The target was a HalOD1 output domain-containing protein from Haloferacaceae.

Target sequence, possibly a single domain of the protein: MKRAQPDGISDSATASSGTTFDFDPGRETIVVDVVEAVSAIAGVEAQQFEPRLYEAIDPDALTRLIQSGGDGVSVSFELGEYQVTVRGRGEIEVADL

Starting antibody Fv, numbered sequentially along each chain: VH: QVQLQESGPGLVAPSQSLSITCTVSGFSLTSYGVNWVRQPPGKGLEWLGMIYSDGSTAYNSALKSRLSISKDNSKSQVFLKMNSLHTDDTARYYCARDKFGYFDYWGQGTTLTVSS VL: DIVLTQSPASLSASVGETVTITCRASGNIYLLLAWYQQKQGKSPQLLVYYASRLADGVPSRFSGSGSGTQYSLKINSLQPDDFGSYYCQHAGQNPFTFGGGTKLEIK

All structures and binding effects described here were computed predictions, and none was measured.

## Mutant 1

With heavy-chain F100→Q and light-chain Q93→R, the antibody likely ranked above the starting design as a binder. In CDR-H3, F100 had packed against target S39, F49 and P51. Glutamine kept P51, exchanged F49 for V35 and hydrogen-bonded to S39, which a phenyl ring cannot do. In CDR-L3, R93 packed on target Y54, which Q93 had only grazed. Either change could explain the gain, and the pair formed the new incumbent.

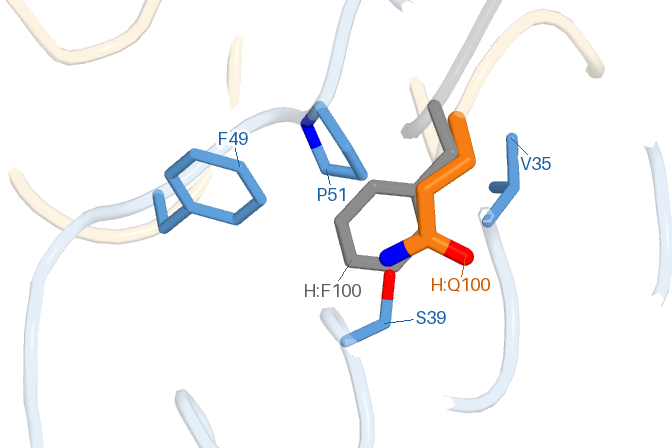
Heavy-chain F100→Q near target V35, S39, F49 and P51, with the old side chain gray, the new one orange and target residues blue. Dashes in these pictures mark polar contacts in a single prediction; some don't hold up in repeat predictions, and the text doesn't count them.

## Mutant 2

Heavy-chain D54→E left the predicted hold on the target about as it was. Both acids formed a salt bridge from CDR-H2 to target R52, although with glutamate the pose shifted and heavy-chain Q100 lost its packing on target V35. The longer side chain apparently added nothing to the charge pair, and D54 was retained.

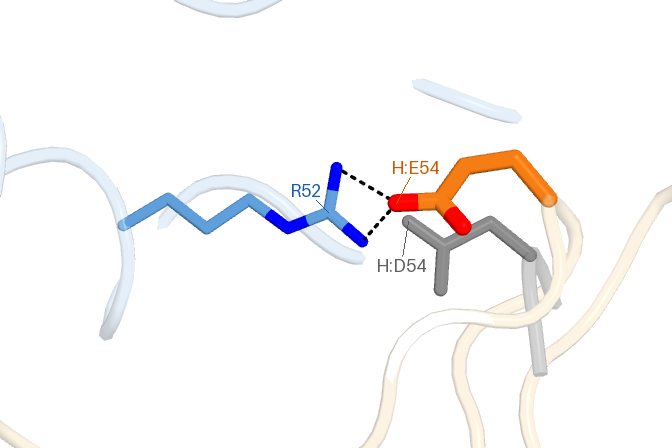
Heavy-chain D54→E beside target R52.

## Mutant 3

Heavy-chain Y52→F and light-chain Y30→H together yielded a tighter predicted binder. F52 packed on target E50 and R52 as tyrosine had, suggesting that the hydroxyl was dispensable. In CDR-L1, the smaller histidine ring preserved both the packing on target V31, P59 and D60 and the hydrogen bond to D60. These unchanged contacts did not explain the improvement. Both mutations were carried forward.

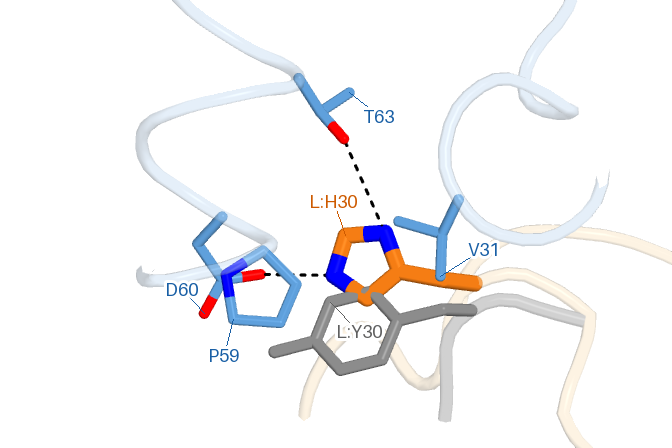
Light-chain Y30→H among target V31, P59, D60 and T63.

## Mutant 4

For the variant with heavy-chain S31→G and light-chain G92→R, the computed strength of binding fell. Heavy-chain position 31 only brushed target Q48 in either form. Light-chain G92 had scarcely reached target Y54, whereas arginine formed salt bridges with target D58 and D60 and packed on P59. Packing on Y54 also passed from light-chain N94 to R93. The attractive new charge pairs did not account for the decline, and the incumbent stood.

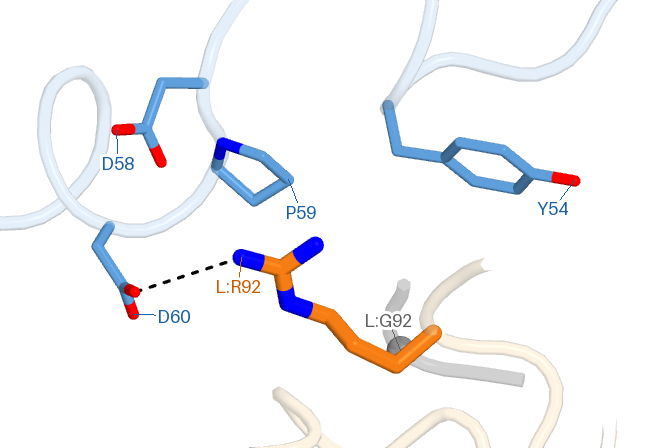
Light-chain G92→R near target Y54, D58, P59 and D60.

## Mutant 5

With heavy-chain G33→R and F52→L, the antibody likely ranked far below the incumbent, and no reliable complex was predicted. G33, in CDR-H1, had hydrogen-bonded through its backbone to target E50, while F52 lay against E50 and R52. Arginine may have crowded this close approach despite its complementary charge, or leucine may have been a poor substitute for a flat ring. Neither was kept.

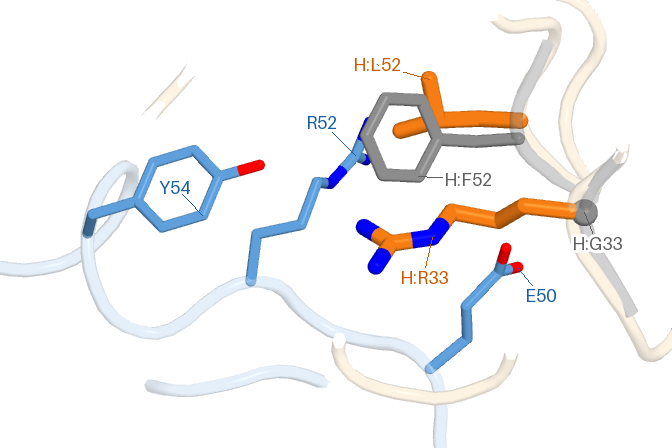
Heavy-chain F52→L and G33→R, laid onto the earlier pose, near target E50, R52 and Y54.

## Mutant 6

Heavy-chain F52→W and Y102→R, with light-chain N94→P, tightened the modelled hold on the target. W52 still packed on target E50 and R52, perhaps covering their long side chains more fully with its broader ring. P94 replaced asparagine against target Y54 and may have stiffened CDR-L3, where R93 now also packed on Y54. Heavy-chain position 102 made no consistent contact before or after. The contributions could not be separated, and all three mutations entered the incumbent.

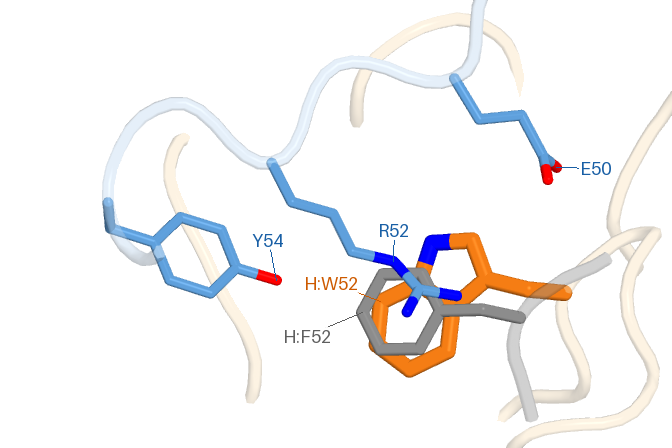
Heavy-chain F52→W near target E50, R52 and Y54.

## Mutant 7

Heavy-chain D54→G and light-chain N28→Y yielded a much looser predicted binder. Glycine abolished the salt bridge to target R52, and Y28 made no lasting contact where asparagine had grazed target D60. The pose shifted, and hydrogen bonds from heavy-chain G33 to target E50 and heavy-chain S56 to R52 disappeared. Losing the acid plausibly unsettled this whole patch, although Y28 may have contributed. The mutant was discarded.

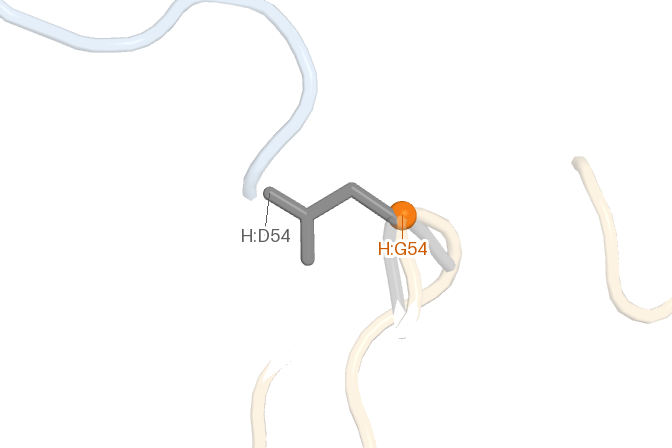
Heavy-chain D54→G, with the old binder laid onto the new pose and no target residue close enough to draw.

## Mutant 8

For the variant with heavy-chain S31→M and light-chain L32→R, predicted binding weakened sharply, leaving no credible pose. In the incumbent, S31 packed on target Q48 and L32 on target V31. A charged group would be poorly accommodated against this nonpolar helix surface, though the bulkier methionine could also have interfered. Neither mutation was retained.

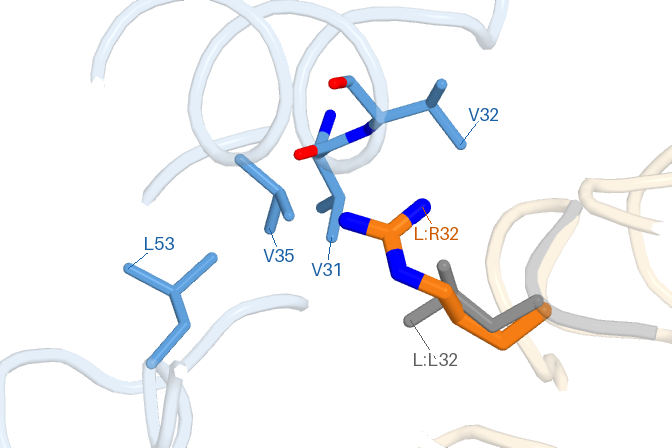
Light-chain L32→R, laid onto the earlier pose, near target V31, V32, V35 and L53.

## Mutant 9

With heavy-chain S56→D, the antibody likely ranked alongside the incumbent. The hydrogen bond from CDR-H2 serine to target R52 became a salt bridge. Since heavy-chain D54 already paired with that arginine, a second acid may have gained too little to repay the cost of shedding water. S56 remained.

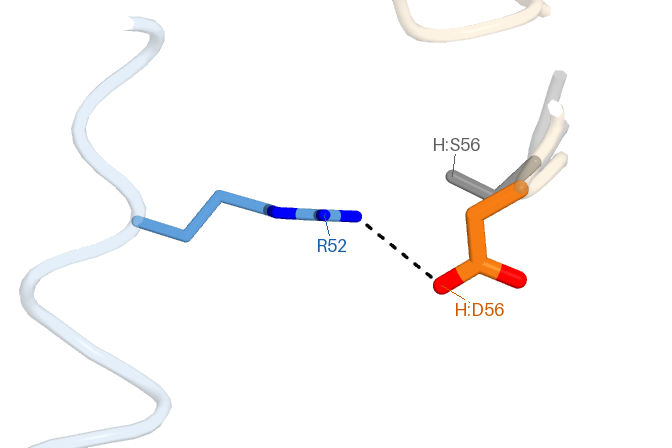
Heavy-chain S56→D beside target R52.

## Mutant 10

Light-chain R93→Y left the expected hold on the target essentially unchanged. Tyrosine packed on target Y54 as arginine had, suggesting that this position supplied a broad surface and did not depend on positive charge. The incumbent kept R93.

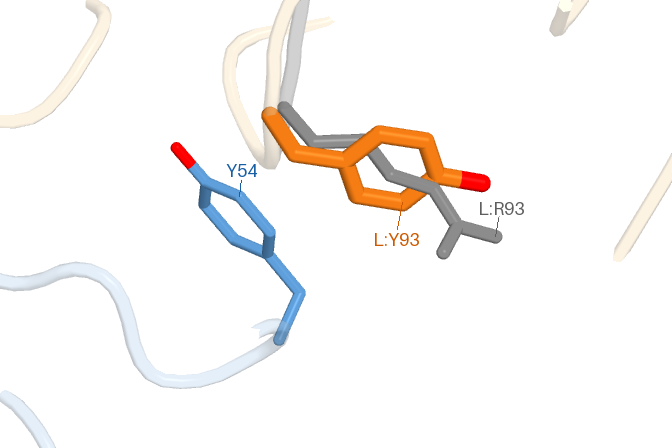
Light-chain R93→Y beside target Y54.

## Mutant 11

Heavy-chain Y32→L and light-chain L32→I yielded a predicted binder roughly equivalent to the incumbent. The heavy-chain mutation exchanged packing on target Q48 for a glancing contact with E50. In the light chain, packing on target V31 gave way to slight contact with V31 and V32. Both positions thus seemed to tolerate a looser fit from nonpolar residues, but neither change was adopted.

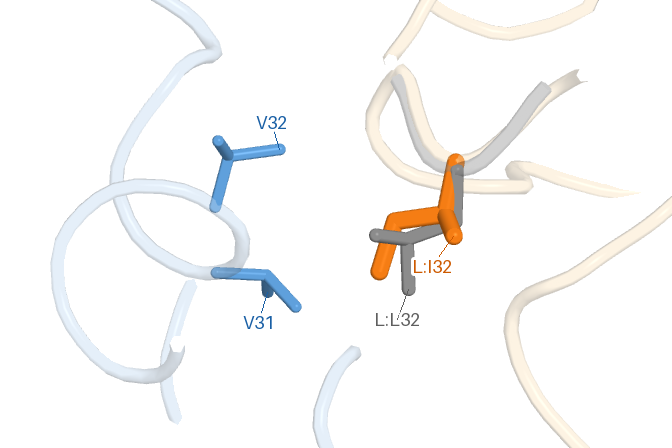
Light-chain L32→I near target V31 and V32.

## Mutant 12

For the variant with heavy-chain G33→R and Q100→R, computed binding dropped steeply, and no dependable pose emerged. The mutations replaced the glycine whose backbone bonded to target E50 and the glutamine that bonded to target S39 and packed on P51. Both mutants containing R33 had now lost a defined pose, which pointed to limited room there, although it was never tested alone. The incumbent was unchanged.

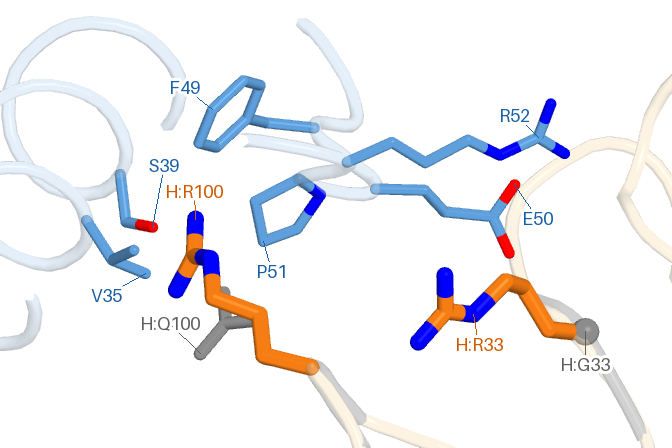
Heavy-chain Q100→R and G33→R, laid onto the earlier pose, near target V35, S39, F49, E50, P51 and R52.

## Mutant 13

With heavy-chain Q100→K and light-chain R93→H, the antibody likely ranked far below the incumbent. Lysine only skimmed target S39, losing the hydrogen bond and the packing on P51, while H93 still packed on target Y54. The pose shifted, and heavy-chain Y32 and W52 lost their packing on target Q48 and E50, respectively. Lysine was the likelier cause, since its site had accepted uncharged phenylalanine and glutamine. Both mutations were dropped.

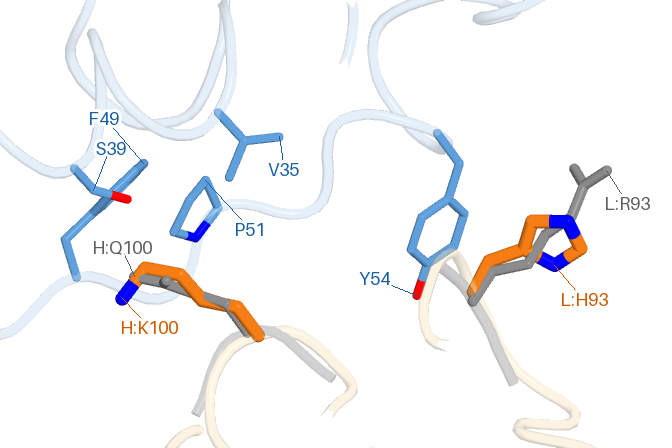
Heavy-chain Q100→K and light-chain R93→H, with target V35, S39, F49, P51 and Y54.

## Mutant 14

Heavy-chain D54→Q and light-chain P94→V left the predicted hold much looser. Neutral glutamine lost the salt bridge to target R52, valine lost the packing on target Y54, and heavy-chain S53 no longer hydrogen-bonded to target E50. Because similarly sized glutamate had been tolerated at position 54, the missing charge probably mattered, though valine may have shared the responsibility. The incumbent was retained.

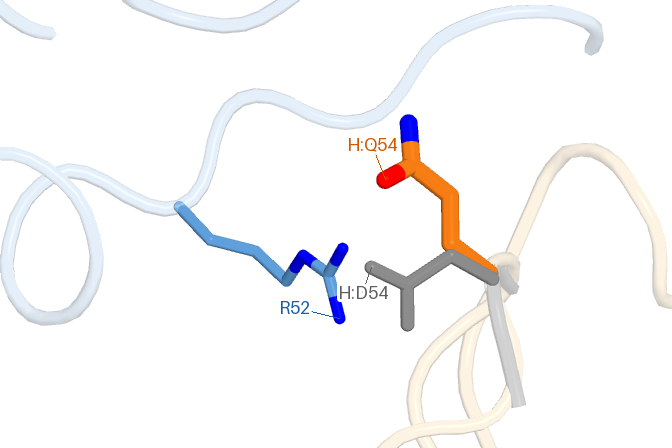
Heavy-chain D54→Q near target R52, with the old binder laid onto the new pose.

## Mutant 15

Light-chain G92→N yielded a tighter predicted binder and became the incumbent. Asparagine made only slight contact with target Y54, as glycine had, and with P59. Elsewhere, light-chain H30 gained a hydrogen bond to target T63, while heavy-chain Y32 lost its packing on target Q48. The benefit of this single mutation may therefore have been indirect, through a better seating of CDR-L1.

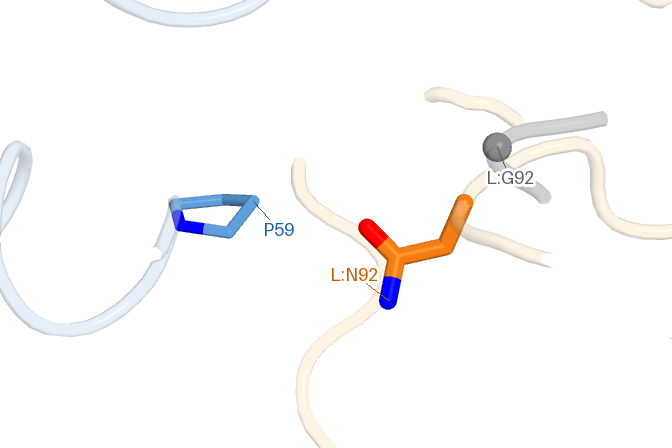
Light-chain G92→N beside target P59.

## What the predictions favored

Mutant 15 was the best design overall, with a confidently modelled interface and predicted binding far stronger than at the start. It carried heavy-chain Y52→W, F100→Q and Y102→R, and light-chain Y30→H, G92→N, Q93→R and N94→P.

Final sequence: VH: QVQLQESGPGLVAPSQSLSITCTVSGFSLTSYGVNWVRQPPGKGLEWLGMIWSDGSTAYNSALKSRLSISKDNSKSQVFLKMNSLHTDDTARYYCARDKQGRFDYWGQGTTLTVSS VL: DIVLTQSPASLSASVGETVTITCRASGNIHLLLAWYQQKQGKSPQLLVYYASRLADGVPSRFSGSGSGTQYSLKINSLQPDDFGSYYCQHANRPPFTFGGGTKLEIK

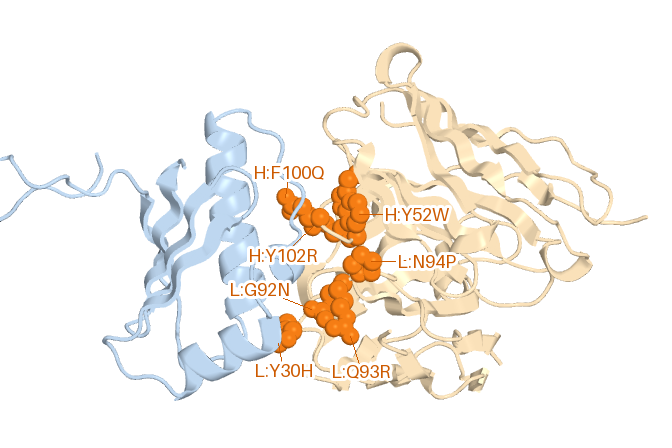
The final complex, with the target pale blue, the binder pale orange and side chains that differ from the start shown as orange spheres.

At the target loop bearing E50 and R52, the predictions favored a heavy chain with an aromatic ring at 52, an acid at 54, and G33 and S53 supplying hydrogen bonds to E50. Target S39 and P51 were well served by an uncharged hydrogen-bonding residue, glutamine, at heavy-chain 100.

On the target helices, they favored a light chain with a hydrogen-bonding ring at 30 for D60 and T63, and a modest polar residue at 92. Broad side chains at 93 and proline at 94 suited target Y54. Nonpolar light-chain residues at 31 and 32 covered target V32 and V31, while light-chain Y50 and R53, never varied, provided packing and a salt bridge at target E36.

The changes to avoid, all inferred from paired mutations, were removal of the acid at heavy-chain 54 and introduction of long cationic side chains at heavy-chain 33 or 100 or light-chain 32. Additional salt bridges, from heavy-chain 56 or light-chain 92, brought no predicted gain in the mutants that formed them.